Biochemist: How does the starting antibody Fv sit on its target, an AlpA family transcriptional regulator from Streptomyces?

The target is: MTTPHGRDGRPLVTTDLAAYSLGMTPKRFRDWARRRHLTPAGSRPNPARGQALALWDLADITDATQDKTPAGEQTPTHAA

The starting design is: VH: EVQLVESGGGLIQPGGSLRLSCAASGFTFSNFAMSWVRQAPGKGLEWVSVIDWDGTIYYADSVKGRFTISRDNSKNTLYLQMSSLRAEDTAVYYCARHTDEGFDYWGQGTMVTVSS VL: DIQMTQSPFTLSASVGDRVTITCRASQSIDDYLNWYQQKPGKAPKLLIYAADSLQSGVPSRFSGSESGTDFTLTISSLQPEDFATYYCQQDYEYPLTFGQGTKVEIK

Predicted structure:
Amino acid sequence: MTTPHGRDGRPLVTTDLAAYSLGMTPKRFRDWARRRHLTPAGSRPNPARGQALALWDLADITDATQDKTPAGEQTPTHAA
Amino acid sequence: EVQLVESGGGLIQPGGSLRLSCAASGFTFSNFAMSWVRQAPGKGLEWVSVIDWDGTIYYADSVKGRFTISRDNSKNTLYLQMSSLRAEDTAVYYCARHTDEGFDYWGQGTMVTVSS
Amino acid sequence: DIQMTQSPFTLSASVGDRVTITCRASQSIDDYLNWYQQKPGKAPKLLIYAADSLQSGVPSRFSGSESGTDFTLTISSLQPEDFATYYCQQDYEYPLTFGQGTKVEIK
């Protein structure tokens, strides 16, 4: 059990994977998460000397997609 | 409810050693990268080191070979083992949670004074 | 290493003034720029991340913007509680580096 995991036991996912799961670019996902006050459930240093990587709980993402979408933006729902 | 509490600071002679601790609560400590950031009296902020959940580590050049960052996830505690201390290491040492949004939570710091 | 140069080093302003603090990166850092507020005797507090994103719980009078390698923190109407030192910080690459700080004095 060396990998960070979320509250339902699934591994945390990077911003890239979280964005992909919602049909978004990583930038749009971060904006979407910020507006919903969704915060990362983990983090790690970026080996490529970029920013720290945010890690997300898939259960948090699921809960956030069931909340009201902020006015003025349309967020694609994956596998609608 | 995120809390970070540093301890272990004090007065030490040059060449001495100290171990700093940071007790974490209110979040899943083992899921987050953690950093030490220091501030010399009357000066700005300087990043010192980061450690992730599996022990991947980076250091600022000014402390490489003298400081060792570590963590004990079972105790929700971050450590900084400092050795070969110099006067320029005199600072308040902050523990900070390290995310892609920067340092989103900080402790109140512990003072390390290195003086003859 | 990326150097962050803040200006001014010190600024005096009256309650209600619009205050602008500038931070310049020595190279392109995209939007990987954070702003912190530090009051005397206290730890820094994150205000803004990703150049212009307001941290939860931070008053809306704070805002950030960017133009090339120049980043700006703006306080639209200075309040007595905004007396503090402000730091920019890049997280584009290691080592992470801070500006030298801007002390805002209420006068």

Structural biologist: Every structure and outcome here is a model's prediction, not an experimental result. Numbering runs sequentially along each chain, and I label binder residues heavy or light.

Heavy Asn31 and Ala33 pair backbones with target strand residue Ser43, while heavy Phe32 covers target Ala41 and Gly42. CDR-H2 rests against target Arg44 and Pro45, and heavy Asp100 and Glu101 form salt bridges with target Arg30, on a helix. Light Tyr32 and Asp91 meet target loop residue Gln51.

Biochemist: What does light Asp91→Asn + Tyr92→Ala do to binding strength?

Structural biologist: Predicted strength decreases. In CDR-L3, the residue against target Gln51 loses its charge, and a ring grazing target Arg49 and Gly50 disappears. The mutant has no reliable pose, so its contacts are unknown.

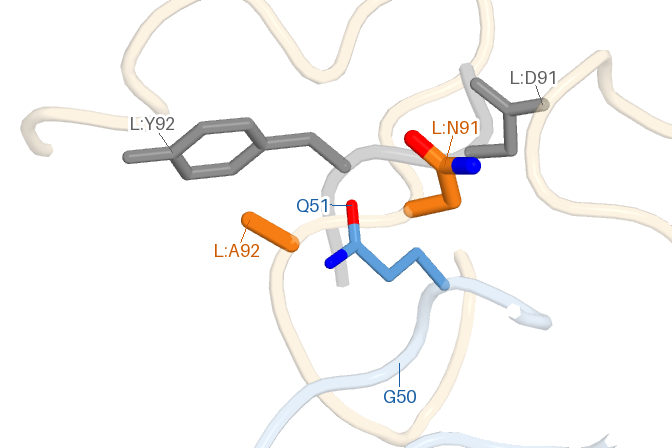
Light Asp91→Asn + Tyr92→Ala beside target Gly50 and Gln51, with old side chains gray, new ones orange and target residues blue. These views use one predicted model apiece and draw its polar contacts as dashes; only those that persist from model to model count as bonds in the text.

Biochemist: Does heavy Ala33→Ser + light Ser56→Thr + light Tyr92→Arg raise, lower or preserve binding?

Structural biologist: It lowers predicted binding, leaving the placement uncertain. Heavy Ala33 in CDR-H1 fits against target Arg44 and Pro45, where a hydroxyl might be awkward. Both light residues only skim the target, but their mutations could also contribute.

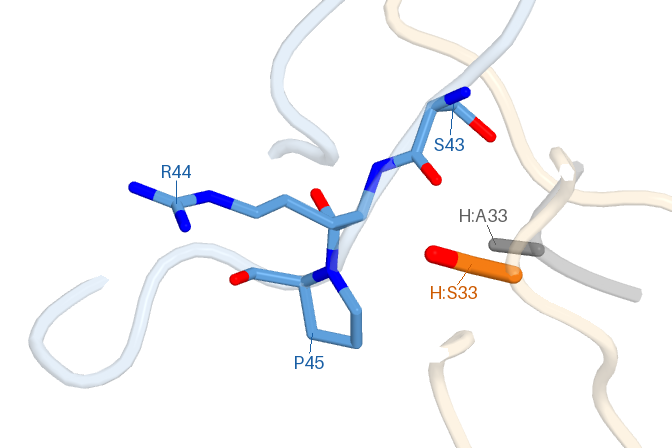
Heavy Ala33→Ser beside target Ser43, Arg44 and Pro45.

Biochemist: Is binding diminished with heavy Phe32→Gly + Ala33→Val + Asp52→Asn?

Structural biologist: Yes, in the model, and no dependable pose emerges. The mutant removes the ring over target Ala41 and Gly42, adds branching beside the backbone pairing, and neutralizes an acid next to target Arg44. Any of these might hurt.

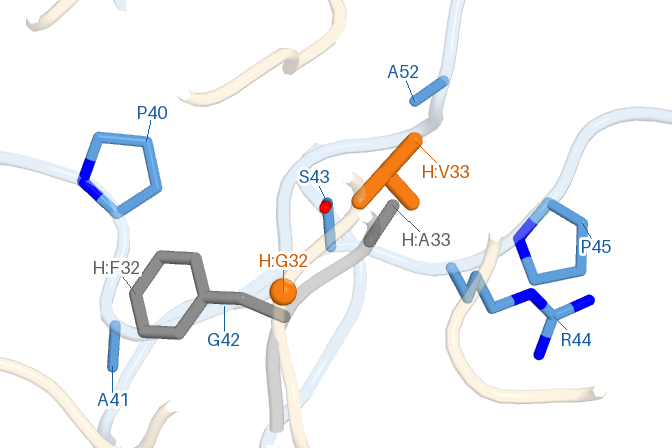
Heavy Phe32→Gly + Ala33→Val along target Pro40 to Pro45.

Biochemist: What is the impact of light Tyr32→His + Asp91→Gln + Tyr92→Val?

Structural biologist: Computed binding weakens. Both light residues resting on target Gln51 change, and a neighboring ring goes too. That may spoil the fit to the loop, though the pose is too uncertain to tell.

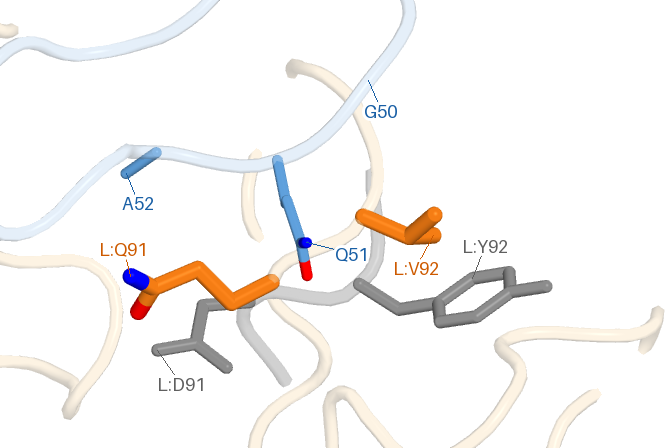
Light Asp91→Gln + Tyr92→Val near target Gly50, Gln51 and Ala52.

Biochemist: Does heavy Phe32→Val + Glu101→Asp move binding up, down or neither?

Structural biologist: Down, by prediction, with no trustworthy pose. Both side chains shorten, so I suspect poorer coverage of target Ala41 and Gly42, poorer reach to target Arg30, or both.

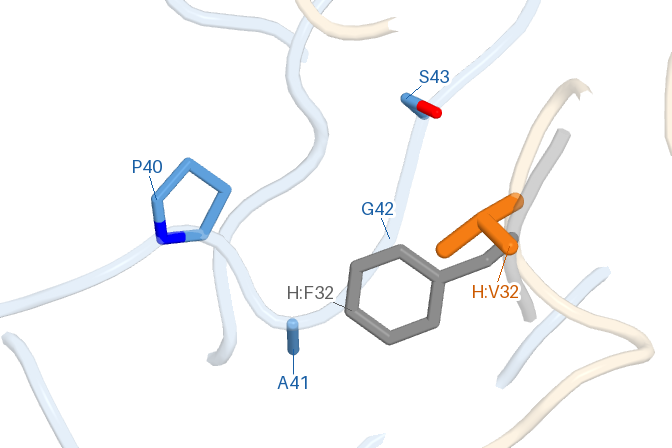
Heavy Phe32→Val beside target Pro40 to Ser43.

Biochemist: Does light Leu54→Met + Tyr94→Trp diminish binding?

Structural biologist: No, predicted binding is enhanced, and this becomes the parent sequence. Light Tyr94 only brushes the target loop, whereas tryptophan, with its larger ring and NH donor, lies against target Gly50. The new residue also hydrogen-bonds to the backbone of target Asn46 and Arg49. Elsewhere, heavy Asp52 and Asp54 gain salt bridges to target Arg44. Light position 54 makes no lasting contact either way, so tryptophan is the likelier cause, though it is not isolated.

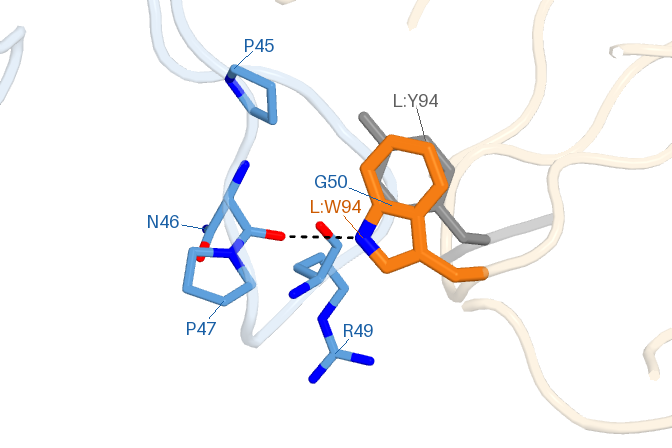
Light Tyr94→Trp beside target Asn46, Arg49 and Gly50.

Biochemist: How does heavy Asn31→Leu + Thr56→Tyr + Asp100→Leu affect binding strength?

Structural biologist: Predicted strength falls sharply, and the pose is unresolved. Leucine side chains can replace neither heavy Asn31's hydrogen bond to the target Ala41 backbone nor heavy Asp100's salt bridge to target Arg30. The tyrosine also adds bulk near target Arg44.

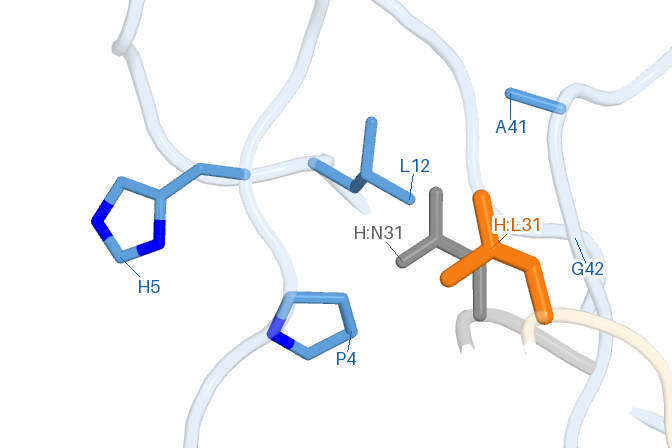
Heavy Asn31→Leu among target Pro4, Leu12 and Ala41.

Biochemist: Does heavy Asn31→Gly + Thr99→Ile raise, lower or preserve binding?

Structural biologist: It lowers modelled binding. Glycine keeps the backbone pairing with target Ser43 but gives up the hydrogen bond to target Ala41 and the packing against target Pro4 and Leu12. The isoleucine in CDR-H3 sits more snugly on target Ser43, apparently without compensating.

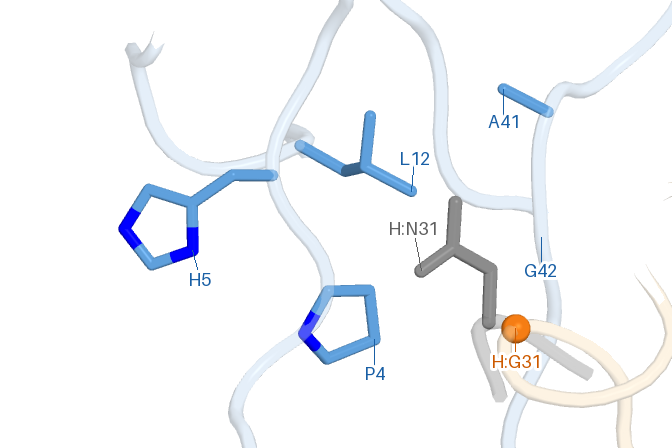
Heavy Asn31→Gly among target Pro4, Leu12 and Ala41.

Biochemist: Is binding weaker with heavy Asp52→Val + light Trp94→Ser?

Structural biologist: Yes, it is predicted to be. Valine still touches target Arg44 and Pro45 but cannot form the salt bridge. Serine bonds to the backbone of target Arg49 and Gly50 but loses target Asn46. The binder shifts, and heavy Ala33 loses its packing and its backbone pairing with target Ser43.

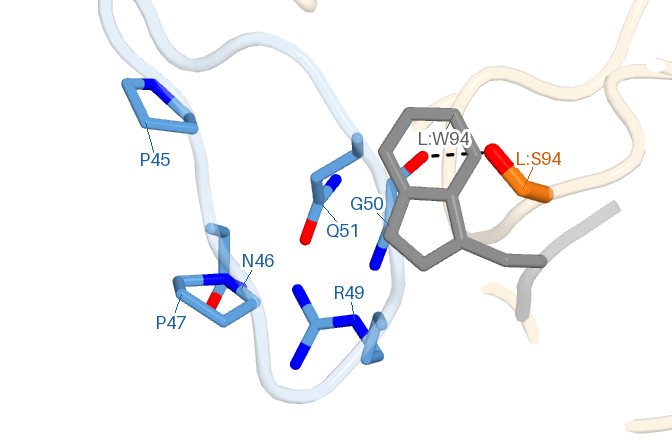
Light Trp94→Ser beside target Asn46, Arg49 and Gly50.

Biochemist: What is the effect of light Glu93→Asn + Trp94→Ser?

Structural biologist: Expected binding drops greatly, with no credible pose. Light Glu93 scarcely reaches target Gly50, so losing tryptophan's hold on the loop seems the simpler explanation, although the lost charge may matter too.

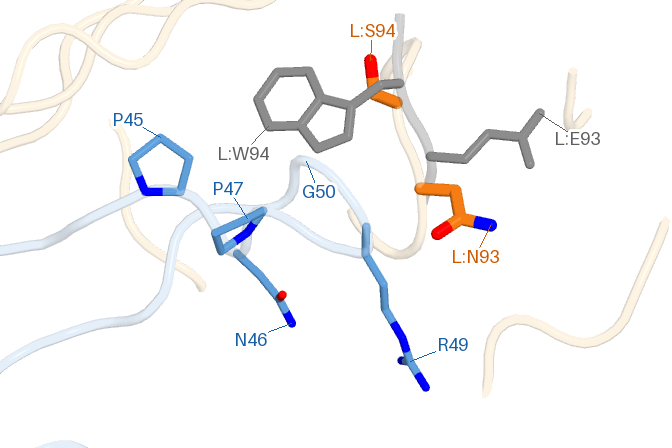
Light Glu93→Asn + Trp94→Ser near target Asn46, Arg49 and Gly50.

Biochemist: Does heavy Phe32→Val + Asp100→Arg strengthen, weaken or maintain binding?

Structural biologist: It weakens predicted binding severely. No placement is reliable, but arginine puts a positive charge where an acid pairs with target Arg30, suggesting repulsion. The ring covering the target strand is also gone.

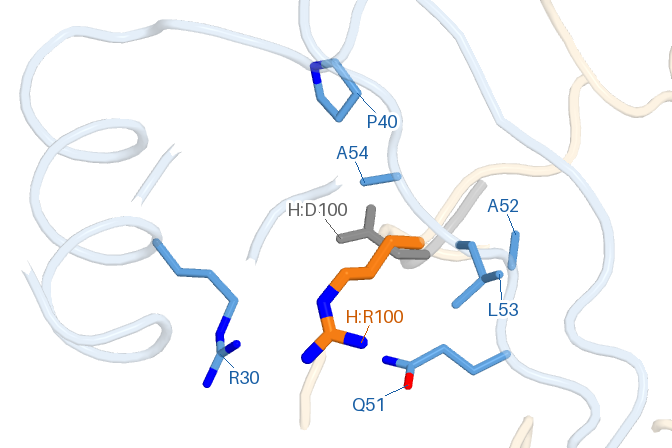
Heavy Asp100→Arg near target Arg30, Gln51 and Ala54.

Biochemist: Is binding diminished with heavy Gly55→Glu + light Asp31→Glu?

Structural biologist: No, computed binding improves, and both mutations join the parent sequence. These positions, in CDR-H2 and CDR-L1, make no consistent target contact before or after, so the contacts don't explain the gain.

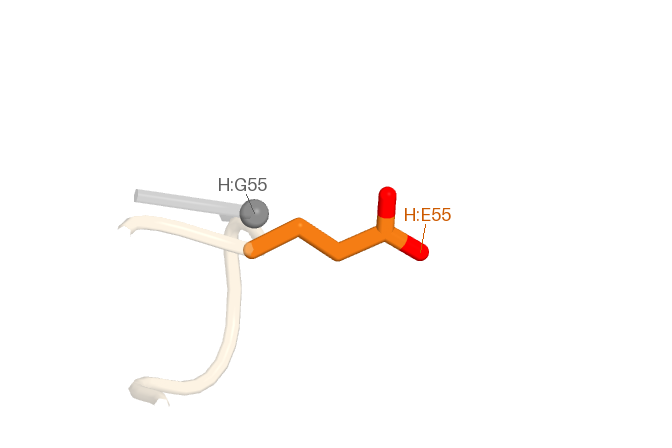
Heavy Gly55→Glu, with no target residue close enough to draw.

Biochemist: What does heavy Phe32→Met + Thr99→Asp do?

Structural biologist: Predicted binding strength decreases. Methionine lies against target Gly42 and Ser43 instead of Ala41 and Gly42, while aspartate loosens threonine's contact with target Ser43. Heavy Ala33 also comes away from target Pro45. A flat ring may suit this strand better than a flexible chain.

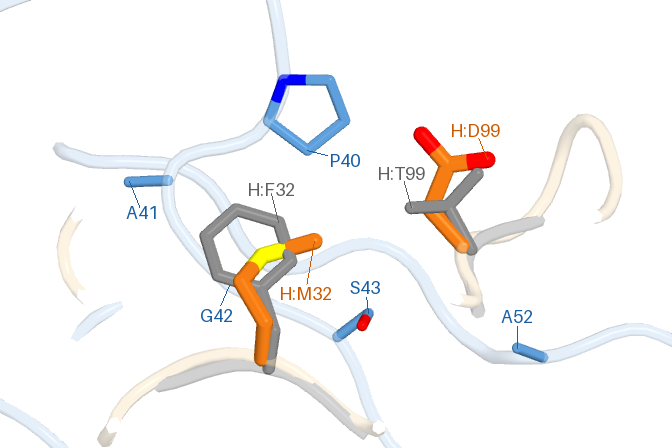
Heavy Phe32→Met + Thr99→Asp beside target Ala41, Gly42 and Ser43.

Biochemist: Does heavy Tyr58→Ile + Asp100→Glu raise, lower or preserve binding?

Structural biologist: It lowers modelled binding greatly. Isoleucine loses tyrosine's contact with target Pro45. Glutamate keeps aspartate's contacts and adds a hydrogen bond to the target Ala54 backbone, but heavy Glu101 loses target Arg30, perhaps displaced by the longer acid. Light Tyr92 also loses a hydrogen bond to target Arg49. New packing by heavy Thr56 and light Trp94 apparently cannot compensate.

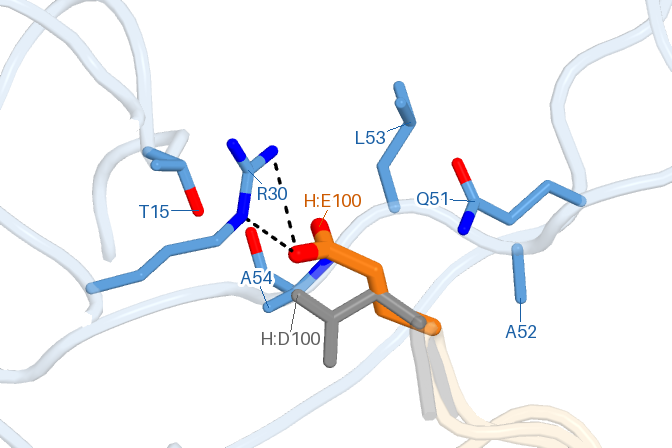
Heavy Asp100→Glu near target Arg30, Gln51 and Ala54.

Biochemist: Does light Tyr49→Thr + Tyr92→Arg + Leu96→Ile diminish binding?

Structural biologist: No, predicted binding is enhanced, making this the parent sequence. Arginine actually gives up light Tyr92's hydrogen bonds with target Arg49 and Gly50. Isoleucine keeps leucine's contact with target Gly50, and the framework threonine just grazes target Arg34.

The gains appear elsewhere: heavy Glu101 adds a salt bridge to target Arg34, heavy His98 bonds to the target Gly50 backbone, and light Tyr32 bonds to target Arg49. Removing the rings may let neighbors settle, but no single mutation earns the credit, and the same arginine appears in an earlier losing mutant.

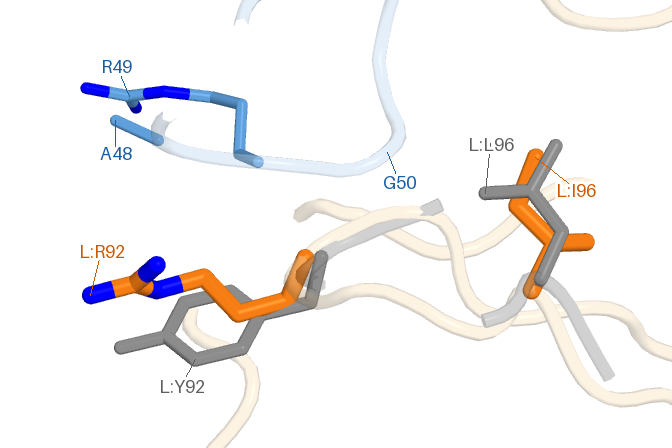
Light Tyr92→Arg + Leu96→Ile beside target Ala48, Arg49 and Gly50.

Biochemist: What is the impact of heavy Thr99→Ile + light Arg92→Gly?

Structural biologist: Computed binding decreases. Isoleucine again presses more closely on target Ser43, and glycine skims the same loop residues as arginine. Heavy Glu101, however, loses its salt bridge to target Arg30, which may account for the decline.

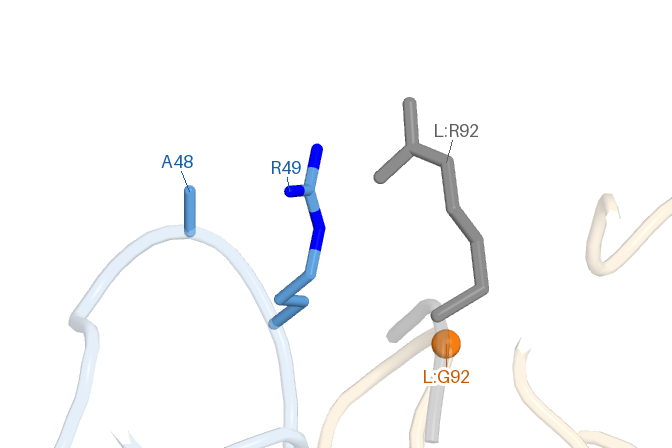
Light Arg92→Gly beside target Ala48 and Arg49.

Biochemist: Does heavy Ala33→Ile + Asp100→Thr raise, lower or preserve binding?

Structural biologist: It lowers predicted binding steeply, leaving no convincing pose. Isoleucine may crowd the backbone pairing at target Ser43, and threonine lacks the charge to pair with target Arg30.

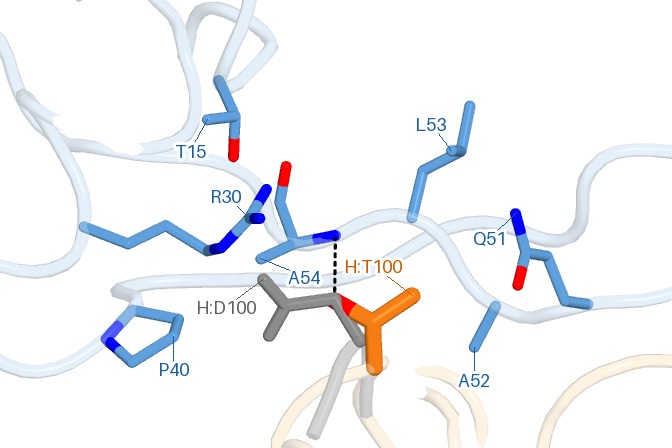
Heavy Asp100→Thr near target Arg30, Gln51 and Ala54.

Biochemist: Which design comes out best?

Structural biologist: The one carrying heavy Gly55→Glu with light Asp31→Glu + Tyr49→Thr + Leu54→Met + Tyr92→Arg + Tyr94→Trp + Leu96→Ile. It is predicted to bind far better than the start, with a confidently modelled interface.

Its sequence is: VH: EVQLVESGGGLIQPGGSLRLSCAASGFTFSNFAMSWVRQAPGKGLEWVSVIDWDETIYYADSVKGRFTISRDNSKNTLYLQMSSLRAEDTAVYYCARHTDEGFDYWGQGTMVTVSS VL: DIQMTQSPFTLSASVGDRVTITCRASQSIDEYLNWYQQKPGKAPKLLITAADSMQSGVPSRFSGSESGTDFTLTISSLQPEDFATYYCQQDREWPITFGQGTKVEIK

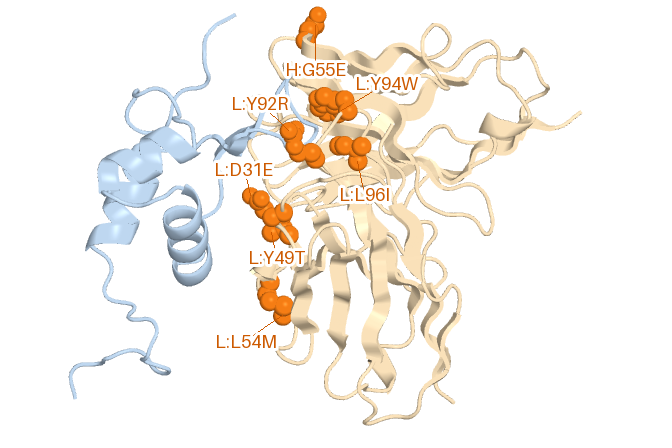
The final complex, with the target pale blue, the binder pale orange and side chains that differ from the start as orange spheres.

Biochemist: So what does this target want from a binder?

Structural biologist: The predictions favor acids facing its arginines: heavy Asp100 and Glu101 at target Arg30, with the glutamate also reaching target Arg34, and heavy Asp52 and Asp54 at target Arg44. Along the strand, they favor a hydrogen-bonding heavy Asn31, an aromatic heavy Phe32 and a small heavy Ala33. The following target loop suits aromatics, with heavy Tyr58 on its Pro45, light Trp94 bonding to its backbone and light Tyr32 against its Arg49 and Gln51, alongside backbone pairing by light Asp91.

They disfavor enlarging heavy Ala33, shrinking light Trp94, replacing heavy Phe32 or Thr99, and neutralizing, reversing or resizing the acids at target Arg30. Because the mutations come in groups, each of these preferences remains an inference.